The nanobody covers a patch of the TusA-related sulfurtransferase from Eubacteriales where a helix lies beside a β-strand. The helix offers a mix of aromatic and acidic side chains, while the strand offers backbone groups for hydrogen bonding.

Target: MIQRRMTLDHPIGLHDVRKVVERIKNIGEGEELVIQMSSQDSFRAEGIFSVLDKKDYQWTAKGGHDGNDYYIVARKR

Starting nanobody: QVQLVESGGGLVQAGGSLRLSCAASRRISDFFMMAWFRQAPGKEREFVAKIVITPGYTTYGDSVKGRFTISRDNAEYLVYLQMDSLKPEDTAVYYCAADRKLTSSTRAEDFDYWGQGTQVTVSS

Modelled complex:
Amino acid sequence: MIQRRMTLDHPIGLHDVRKVVERIKNIGEGEELVIQMSSQDSFRAEGIFSVLDKKDYQWTAKGGHDGNDYYIVARKR
Amino acid sequence: QVQLVESGGGLVQAGGSLRLSCAASRRISDFFMMAWFRQAPGKEREFVAKIVITPGYTTYGDSVKGRFTISRDNAEYLVYLQMDSLKPEDTAVYYCAADRKLTSSTRAEDFDYWGQGTQVTVSS
């Protein structure tokens, strides 16, 4: 499994959803995209979940060890 | 020990509305996702609606999209399913489910906690 990474700067907004859309196009079989953001932005992540679901990507989400970060890991379904 | 208890089911005429509630024995913030499923006689459980508790992101099965709304209370002990424009096809036992893993899954097999169900019957 090859991990590709991107980091979204706080505060996240609509332009970050567009960045995810553009980046996820390059994620193929055997790859996953790790989207890192501030834990303070987790309540703003709806657009990211929505675009992943609409594009038929499976995802998991989790917080970081120190509670400062939030991660969404996406794979082609 | 986690218990989920559904309520609000009953008999309603087609075109009517019902609101189901799911009461959790613990704060719903202990779960990352909660969902409603339904099961008609002789069929497998069908995904109805899911909420990712934070940020409150909701998804719906195609057959209920636009008619049903999942929500939660601010105290995080209750999850609701508002059912509008009910059809006879919505007749089923409705189950509340929850899971501590936050995933995109809508499969019943991926939820660890289940209520006992509440019957909804929609008459023509």
């Amino acid at each position: 499994m090859i991990q590709r990474r991107m980091t979204l700067d706080h505060p996240i907004g609509l332009h970050d959803v567009r960045k995810v859309v553009e980046r996820i196009k390059n994620i193929g079989e055997g790859e996953e995209l790790v989207i890192q953001m501030s834990s303070q932005d987790s309540f703003r992540a709806e657009g990211i979940f929505s675009v992943l679901d609409k594009k038929d990507y499976q995802w998991t989400a989790k917080g970081g060890h120190d509670g400062n970060d939030y991660y969404i890991v996406a794979r082609k379904r | 020990q986690v218990q989920l208890v559904e309520s609000g089911g009953g008999l309603v005429q087609a075109g009517g509305s019902l609101r189901l509630s799911c009461a959790a024995s613990r704060r719903i913030s202990d779960f990352f996702m909660m969902a409603w499923f339904r099961q008609a006689p002789g069929k497998e459980r069908e995904f109805v609606a899911k909420i990712v508790i934070t940020p409150g992101y909701t998804t719906y099965g195609d057959s209920v999209k636009g008619r049903f709304t999942i929500s939660r209370d601010n105290a995080e002990y209750l999850v609701y399913l508002q059912m509008d424009s009910l059809k006879p096809e919505d007749t089923a036992v409705y189950y509340c489910a929850a899971d501590r893993k936050l995933t995109s899954s809508t499969r019943a097999e991926d939820f660890d906690y289940w209520g006992q169900g509440t019957q909804v019957t929609v008459s023509s």

Residues are numbered sequentially along each chain, without an antibody numbering scheme. The binder's CDR2 loop lies mainly against target residues Ser42 to Asp53, and its CDR3 follows the strand from Gln58 to Ala61. All structures and effects on binding here are computed, and none has been tested by experiment.

## Variant 1: T54D

Problem: Binder Thr54, in CDR2, rests against target Ser42. Consider T54D. Does it raise, lower or preserve predicted binding?

Solution: It lowers it sharply, and the model cannot place the binder reliably. A negative charge may be unwelcome near a helix that already carries the target's Glu46.

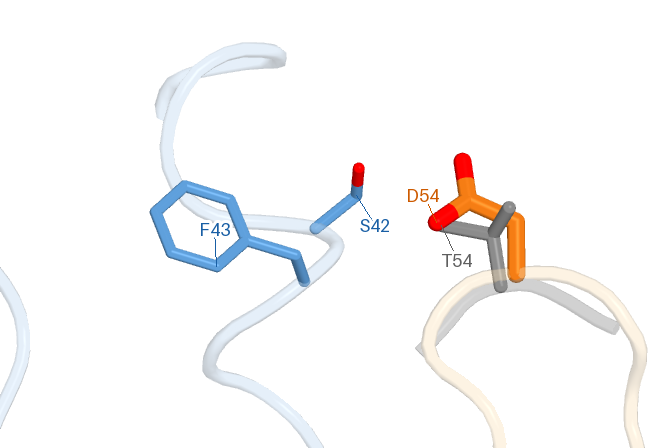
T54D beside target Ser42 and Phe43, with the old side chain gray, the new one orange and target residues blue. Dashes in these pictures mark polar contacts in a single prediction; the text counts only contacts that most of the models share.

## Variant 2: L102F

Problem: In CDR3, binder Leu102 touches target Ala61 and shares a backbone hydrogen bond with it. Is predicted binding weaker or stronger with L102F?

Solution: Weaker, with no dependable pose. A rigid ring may fit poorly where the two backbones must meet.

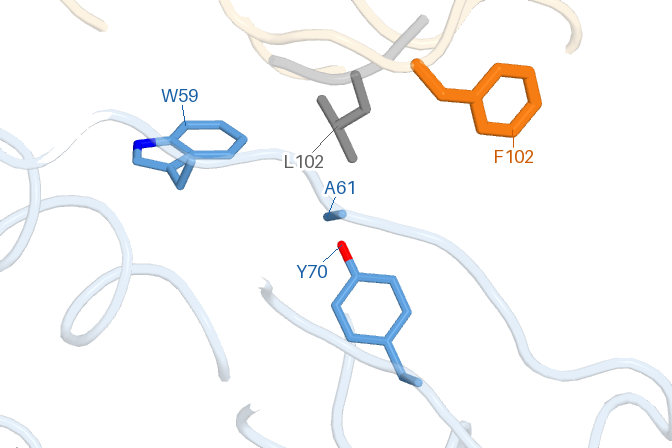
L102F with target Trp59, Ala61 and Tyr70.

## Variant 3: Y57T

Problem: Binder Tyr57, in CDR2, lies across target Glu46, Phe49, Ser50 and Asp53, hydrogen bonding to the last. What happens to binding in the Y57T variant?

Solution: It is predicted to fall steeply. The complex becomes uncertain, probably because threonine is too short to cover the helix and reach its aspartate.

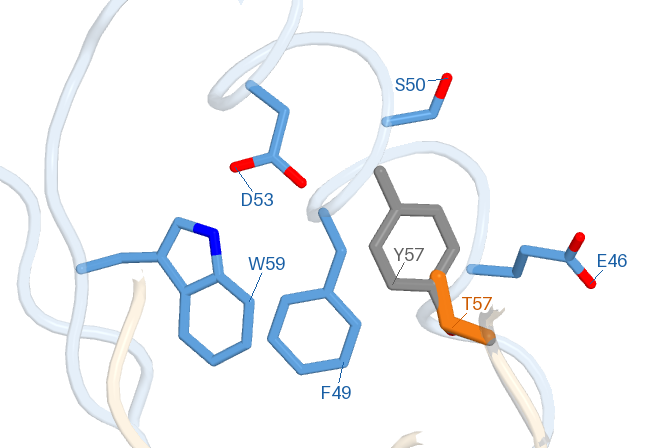
Y57T with target Glu46, Phe49, Ser50 and Asp53.

## Variant 4: D99R

Problem: Binder Asp99, in CDR3, has no consistent contact with the target. What's the binding outcome of D99R?

Solution: A predicted improvement, making this the best design so far. Arg99 finds no steady partner either, while binder Val52 loses its contact with target Trp59 and binder Thr54 leaves target Ser42. The contacts do not explain the gain.

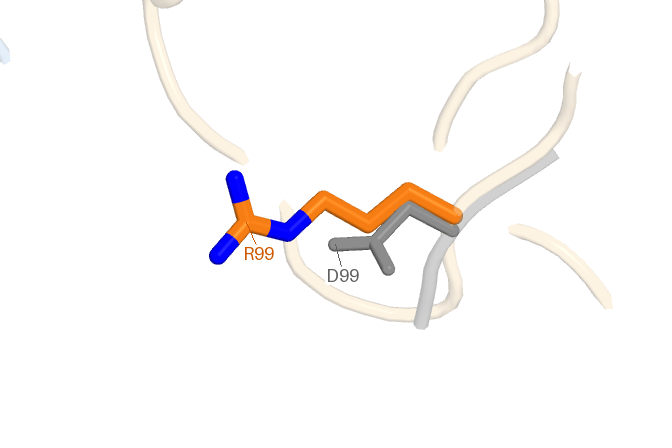
D99R, with no target residue near enough to show.

## Variant 5: L102Y and T103M

Problem: Binder Leu102 now touches target Trp59 as well as Ala61, and its neighbor Thr103 meets target Thr60. Consider L102Y with T103M. Do they raise, lower or preserve predicted binding?

Solution: They lower it greatly, leaving no reliable pose. Two bulkier side chains may crowd the strand, though neither edit can be blamed alone.

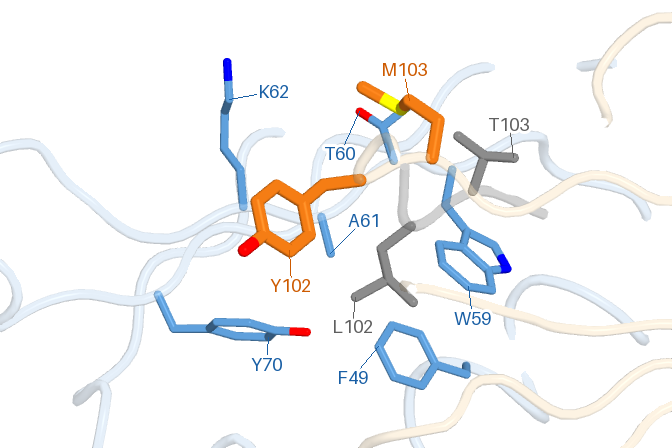
L102Y and T103M with target Trp59, Thr60 and Ala61.

## Variant 6: L102P

Problem: L102P puts proline where binder Leu102 meets target Trp59 and Ala61. Is the modelled binding weaker or stronger?

Solution: Much weaker, and the binder's placement is doubtful. Proline restricts the backbone, perhaps in a way that its surroundings in this design cannot accommodate.

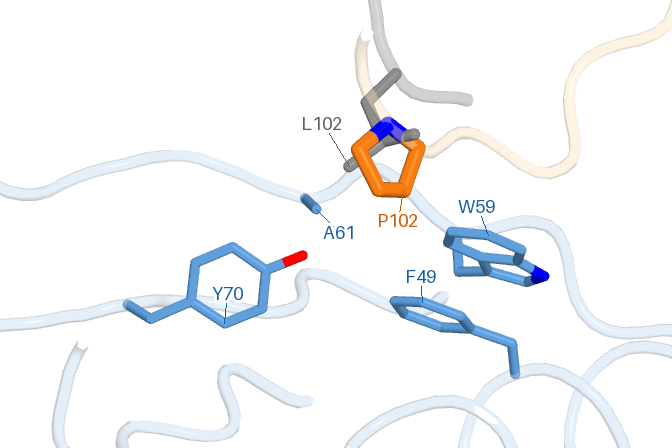
L102P with target Phe49, Trp59, Ala61 and Tyr70.

## Variant 7: F32L and L102P

Problem: Binder Phe32, in CDR1, makes no lasting target contact, while Leu102 sits against target Trp59 and Ala61. What happens to binding when F32L accompanies L102P?

Solution: It is predicted to go up, and both edits join D99R in the best design so far. Pro102 keeps leucine's contacts, including the backbone hydrogen bond to Ala61, which must use proline's carbonyl because it has no amide hydrogen. Binder Thr103 trades its contact with target Thr60 for a hydrogen bond to the Trp59 backbone, and binder Thr54 returns to target Ser42.

Only F32L separates this variant from the previous one, yet Leu32 has no steady target contact. The smaller residue may act within the binder, giving the proline-bearing loop room to settle.

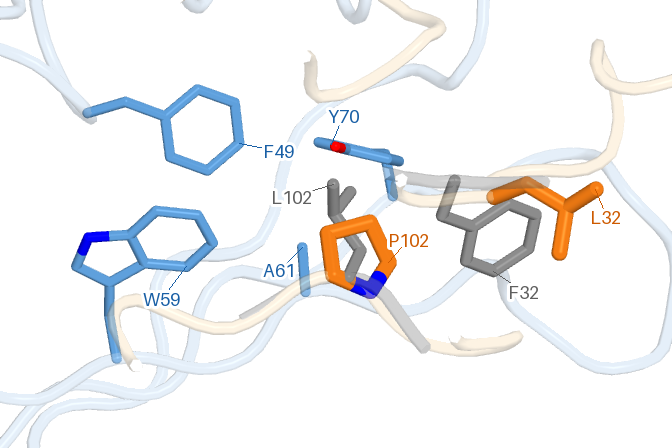
F32L and L102P with target Phe49, Trp59, Ala61 and Tyr70.

## Variant 8: Y57N and T103L

Problem: Binder Tyr57 spans the target helix, and binder Thr103 bonds to the backbone of target Trp59. What's the binding outcome of Y57N with T103L?

Solution: A large predicted reduction, without a trustworthy pose. Asparagine lacks tyrosine's broad ring and leucine lacks threonine's hydroxyl, so either or both may be responsible.

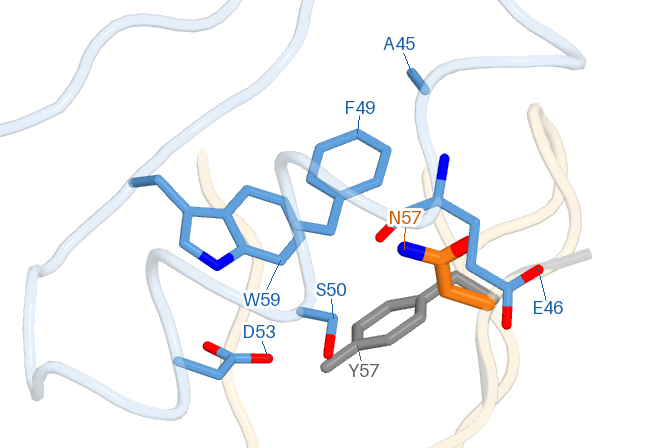
Y57N with target Glu46, Phe49, Ser50 and Asp53.

## Variant 9: L32F and P102F

Problem: Binder Leu32 has no regular target partner, while Pro102 meets target Trp59 and Ala61. Consider L32F with P102F. Do they raise, lower or preserve predicted binding?

Solution: They lower it sharply, and the pose is unresolved. This undoes the favorable pair and again puts a possibly ill-fitting ring beside the strand.

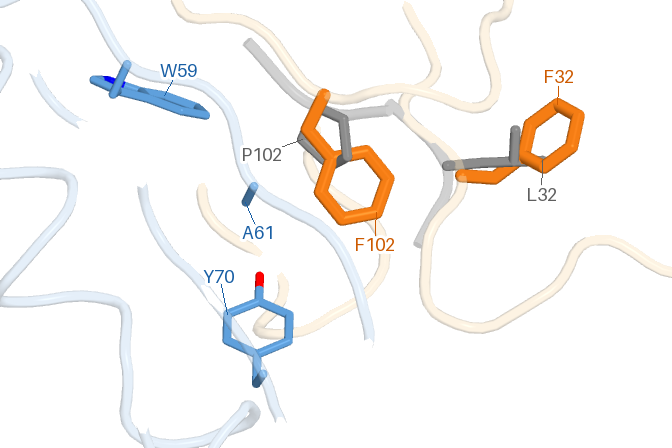
L32F and P102F with target Trp59, Ala61 and Tyr70.

## Variant 10: S104T

Problem: Binder Ser104, in CDR3, nestles against target Gln58 and Trp59, hydrogen bonding to the Trp59 backbone through both its own backbone and its hydroxyl. Is predicted binding weaker or stronger with S104T?

Solution: Far weaker, with no settled placement. Threonine keeps the hydroxyl, but its extra methyl group may prevent the close approach these bonds require.

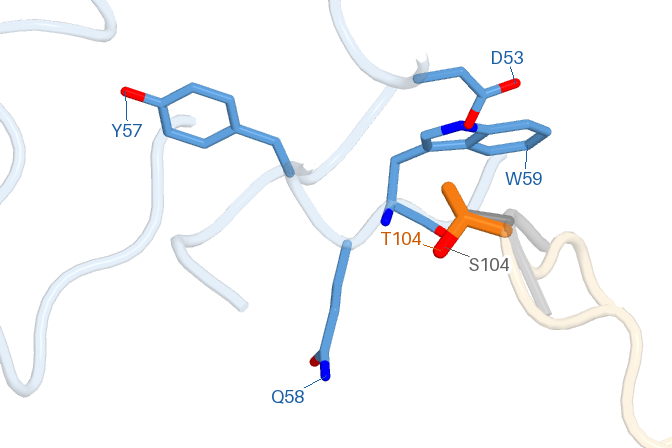
S104T with the target's Asp53, Tyr57, Gln58 and Trp59.

## Variant 11: P102L

Problem: P102L restores the binder's original leucine against target Trp59 and Ala61, while Leu32 stays. What happens to binding?

Solution: It is expected to go down. Leu102 holds on to Ala61 but loses Trp59, and binder Thr103 gives up its hydrogen bond to Trp59 and returns to target Thr60. With Leu32 present, proline seems to align the loop better along the strand.

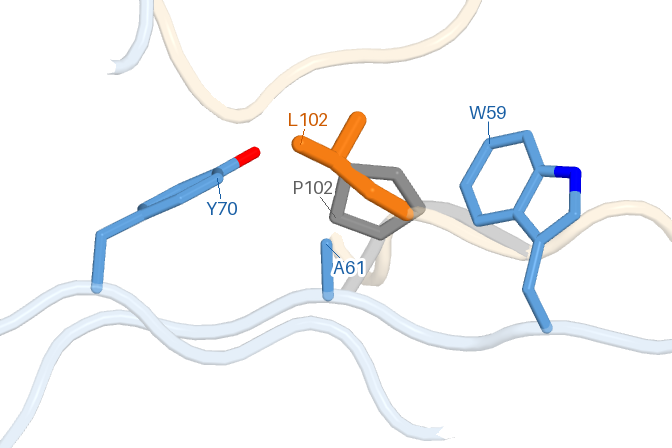
P102L with target Trp59, Ala61 and Tyr70.

## Variant 12: F31Q and Y57T

Problem: Binder Phe31, in CDR1, leans on target Gly63 and Tyr70, while binder Tyr57 covers the helix. What's the binding outcome of F31Q with Y57T?

Solution: A large predicted reduction, and the interface cannot be modelled with confidence. Y57T was very costly alone and may suffice here, so the effect of F31Q is unknown.

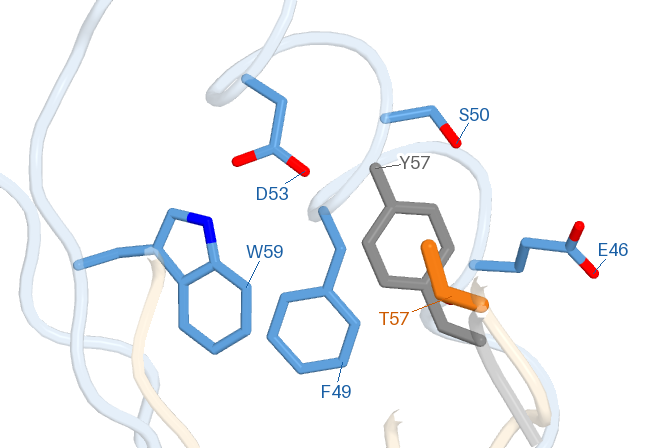
Y57T with target Glu46, Phe49, Ser50 and Asp53.

## Variant 13: P55A

Problem: Binder Pro55, in CDR2, touches target Phe43, Glu46 and Phe49. Consider P55A. Does it raise, lower or preserve predicted binding?

Solution: It raises it, and P55A enters the best design so far. Ala55 keeps both phenylalanines but leaves Glu46. Binder Lys101 now reaches target Lys62, while binder Thr54 eases away from target Ser42. Removing the ring may let the loop relax while a methyl group still serves the aromatic patch.

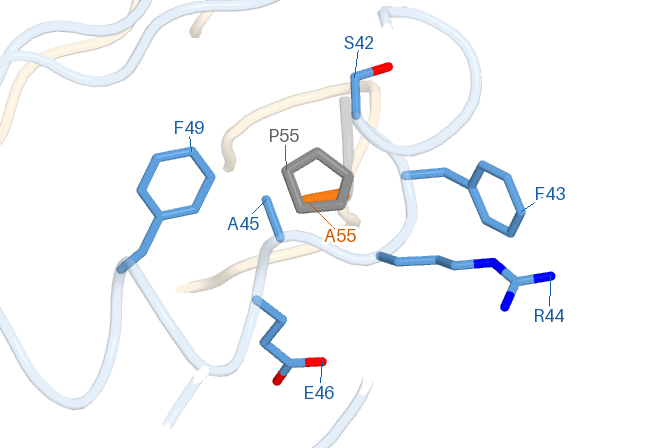
P55A with target Phe43, Glu46 and Phe49.

## Variant 14: P102F

Problem: Binder Pro102 still lies against target Trp59 and Ala61. Is predicted binding weaker or stronger with P102F alone?

Solution: Much weaker, with no clear pose. Even alongside Leu32, an aromatic ring appears too bulky for this position.

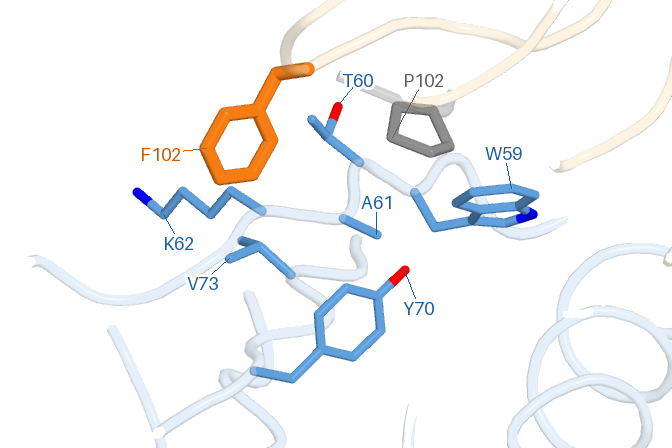
P102F with target Trp59, Ala61 and Tyr70.

## Variant 15: T54A

Problem: Binder Thr54 now only grazes target Ser42, Phe43 and Tyr70. What happens to binding in the T54A variant?

Solution: It is predicted to stay about level, and the edit is not kept. Ala54 rests on Ser42. Threonine's hydroxyl seems dispensable, suggesting that T54D suffered from what aspartate introduced.

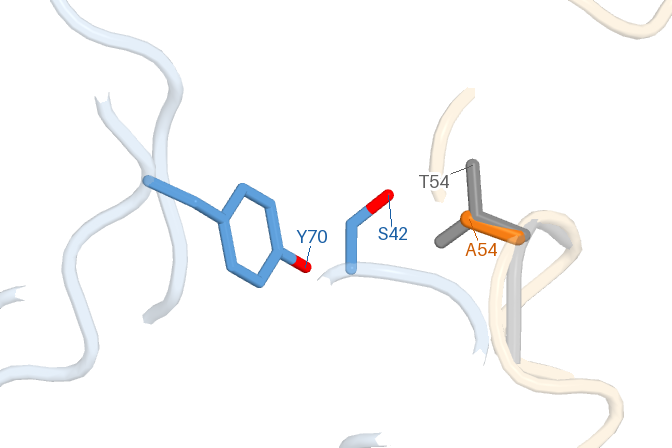
T54A with target Ser42 and Tyr70.

## Variant 16: F31I

Problem: Binder Phe31 contacts target Gly63 and Tyr70. What's the binding outcome of F31I?

Solution: No meaningful shift is predicted, and Phe31 stays. Ile31 has no stable target contact, so the ring's contacts probably contribute little.

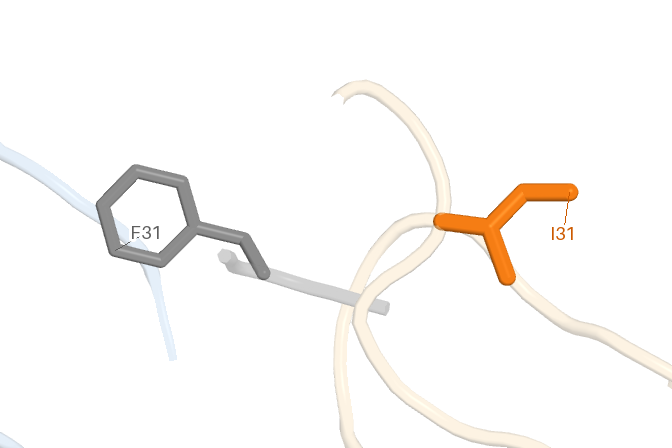
F31I, with no target residue near enough to show.

## Variant 17: Y57N

Problem: Binder Tyr57 still covers target Glu46, Phe49 and Ser50 and bonds to Asp53. Consider Y57N alone. Does it raise, lower or preserve predicted binding?

Solution: It lowers it greatly, leaving the pose uncertain. Asparagine can donate a hydrogen bond but, like threonine, probably lacks the necessary reach and aromatic surface.

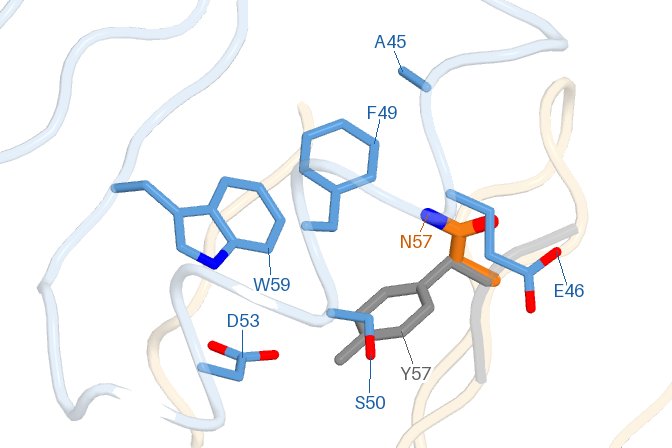
Y57N with target Glu46, Phe49, Ser50 and Asp53.

## What the target wants

The best design overall carries F32L, P55A, D99R and L102P. Its interface is modelled with confidence, and it is predicted to bind far better than the starting nanobody.

Final nanobody: QVQLVESGGGLVQAGGSLRLSCAASRRISDFLMMAWFRQAPGKEREFVAKIVITAGYTTYGDSVKGRFTISRDNAEYLVYLQMDSLKPEDTAVYYCAARRKPTSSTRAEDFDYWGQGTQVTVSS

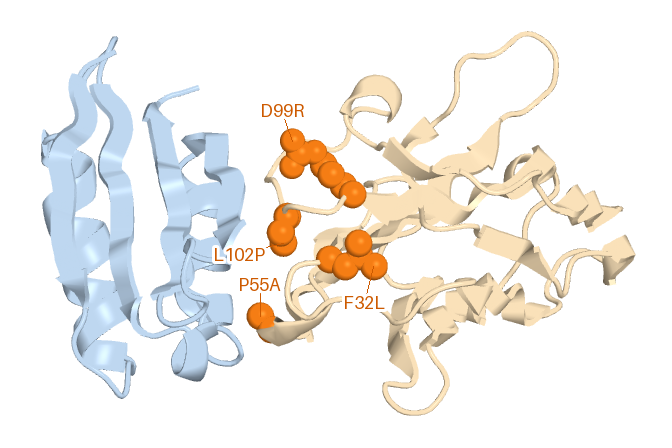
The final complex, with the target pale blue, the binder pale orange and side chains that differ from the start as orange spheres.

On the target helix, the predictions favor tyrosine at binder position 57, covering target Phe49 and bonding to Asp53, and a small alanine at binder position 55 against target Phe43 and Phe49. Along the target strand, they favor compact CDR3 residues that hydrogen bond to the backbone: Ser104 and Thr103 to target Trp59, and Pro102 to target Ala61. That proline is favored only when paired with binder Leu32. Binder Arg99 also helps, for reasons the contacts leave open.

Binder positions 31 and 54 are more forgiving, accepting isoleucine and alanine respectively. The binder changes that the predictions advise against are aspartate at 54, short polar residues at 57, aromatic rings at 102 and even one added methyl group at 104.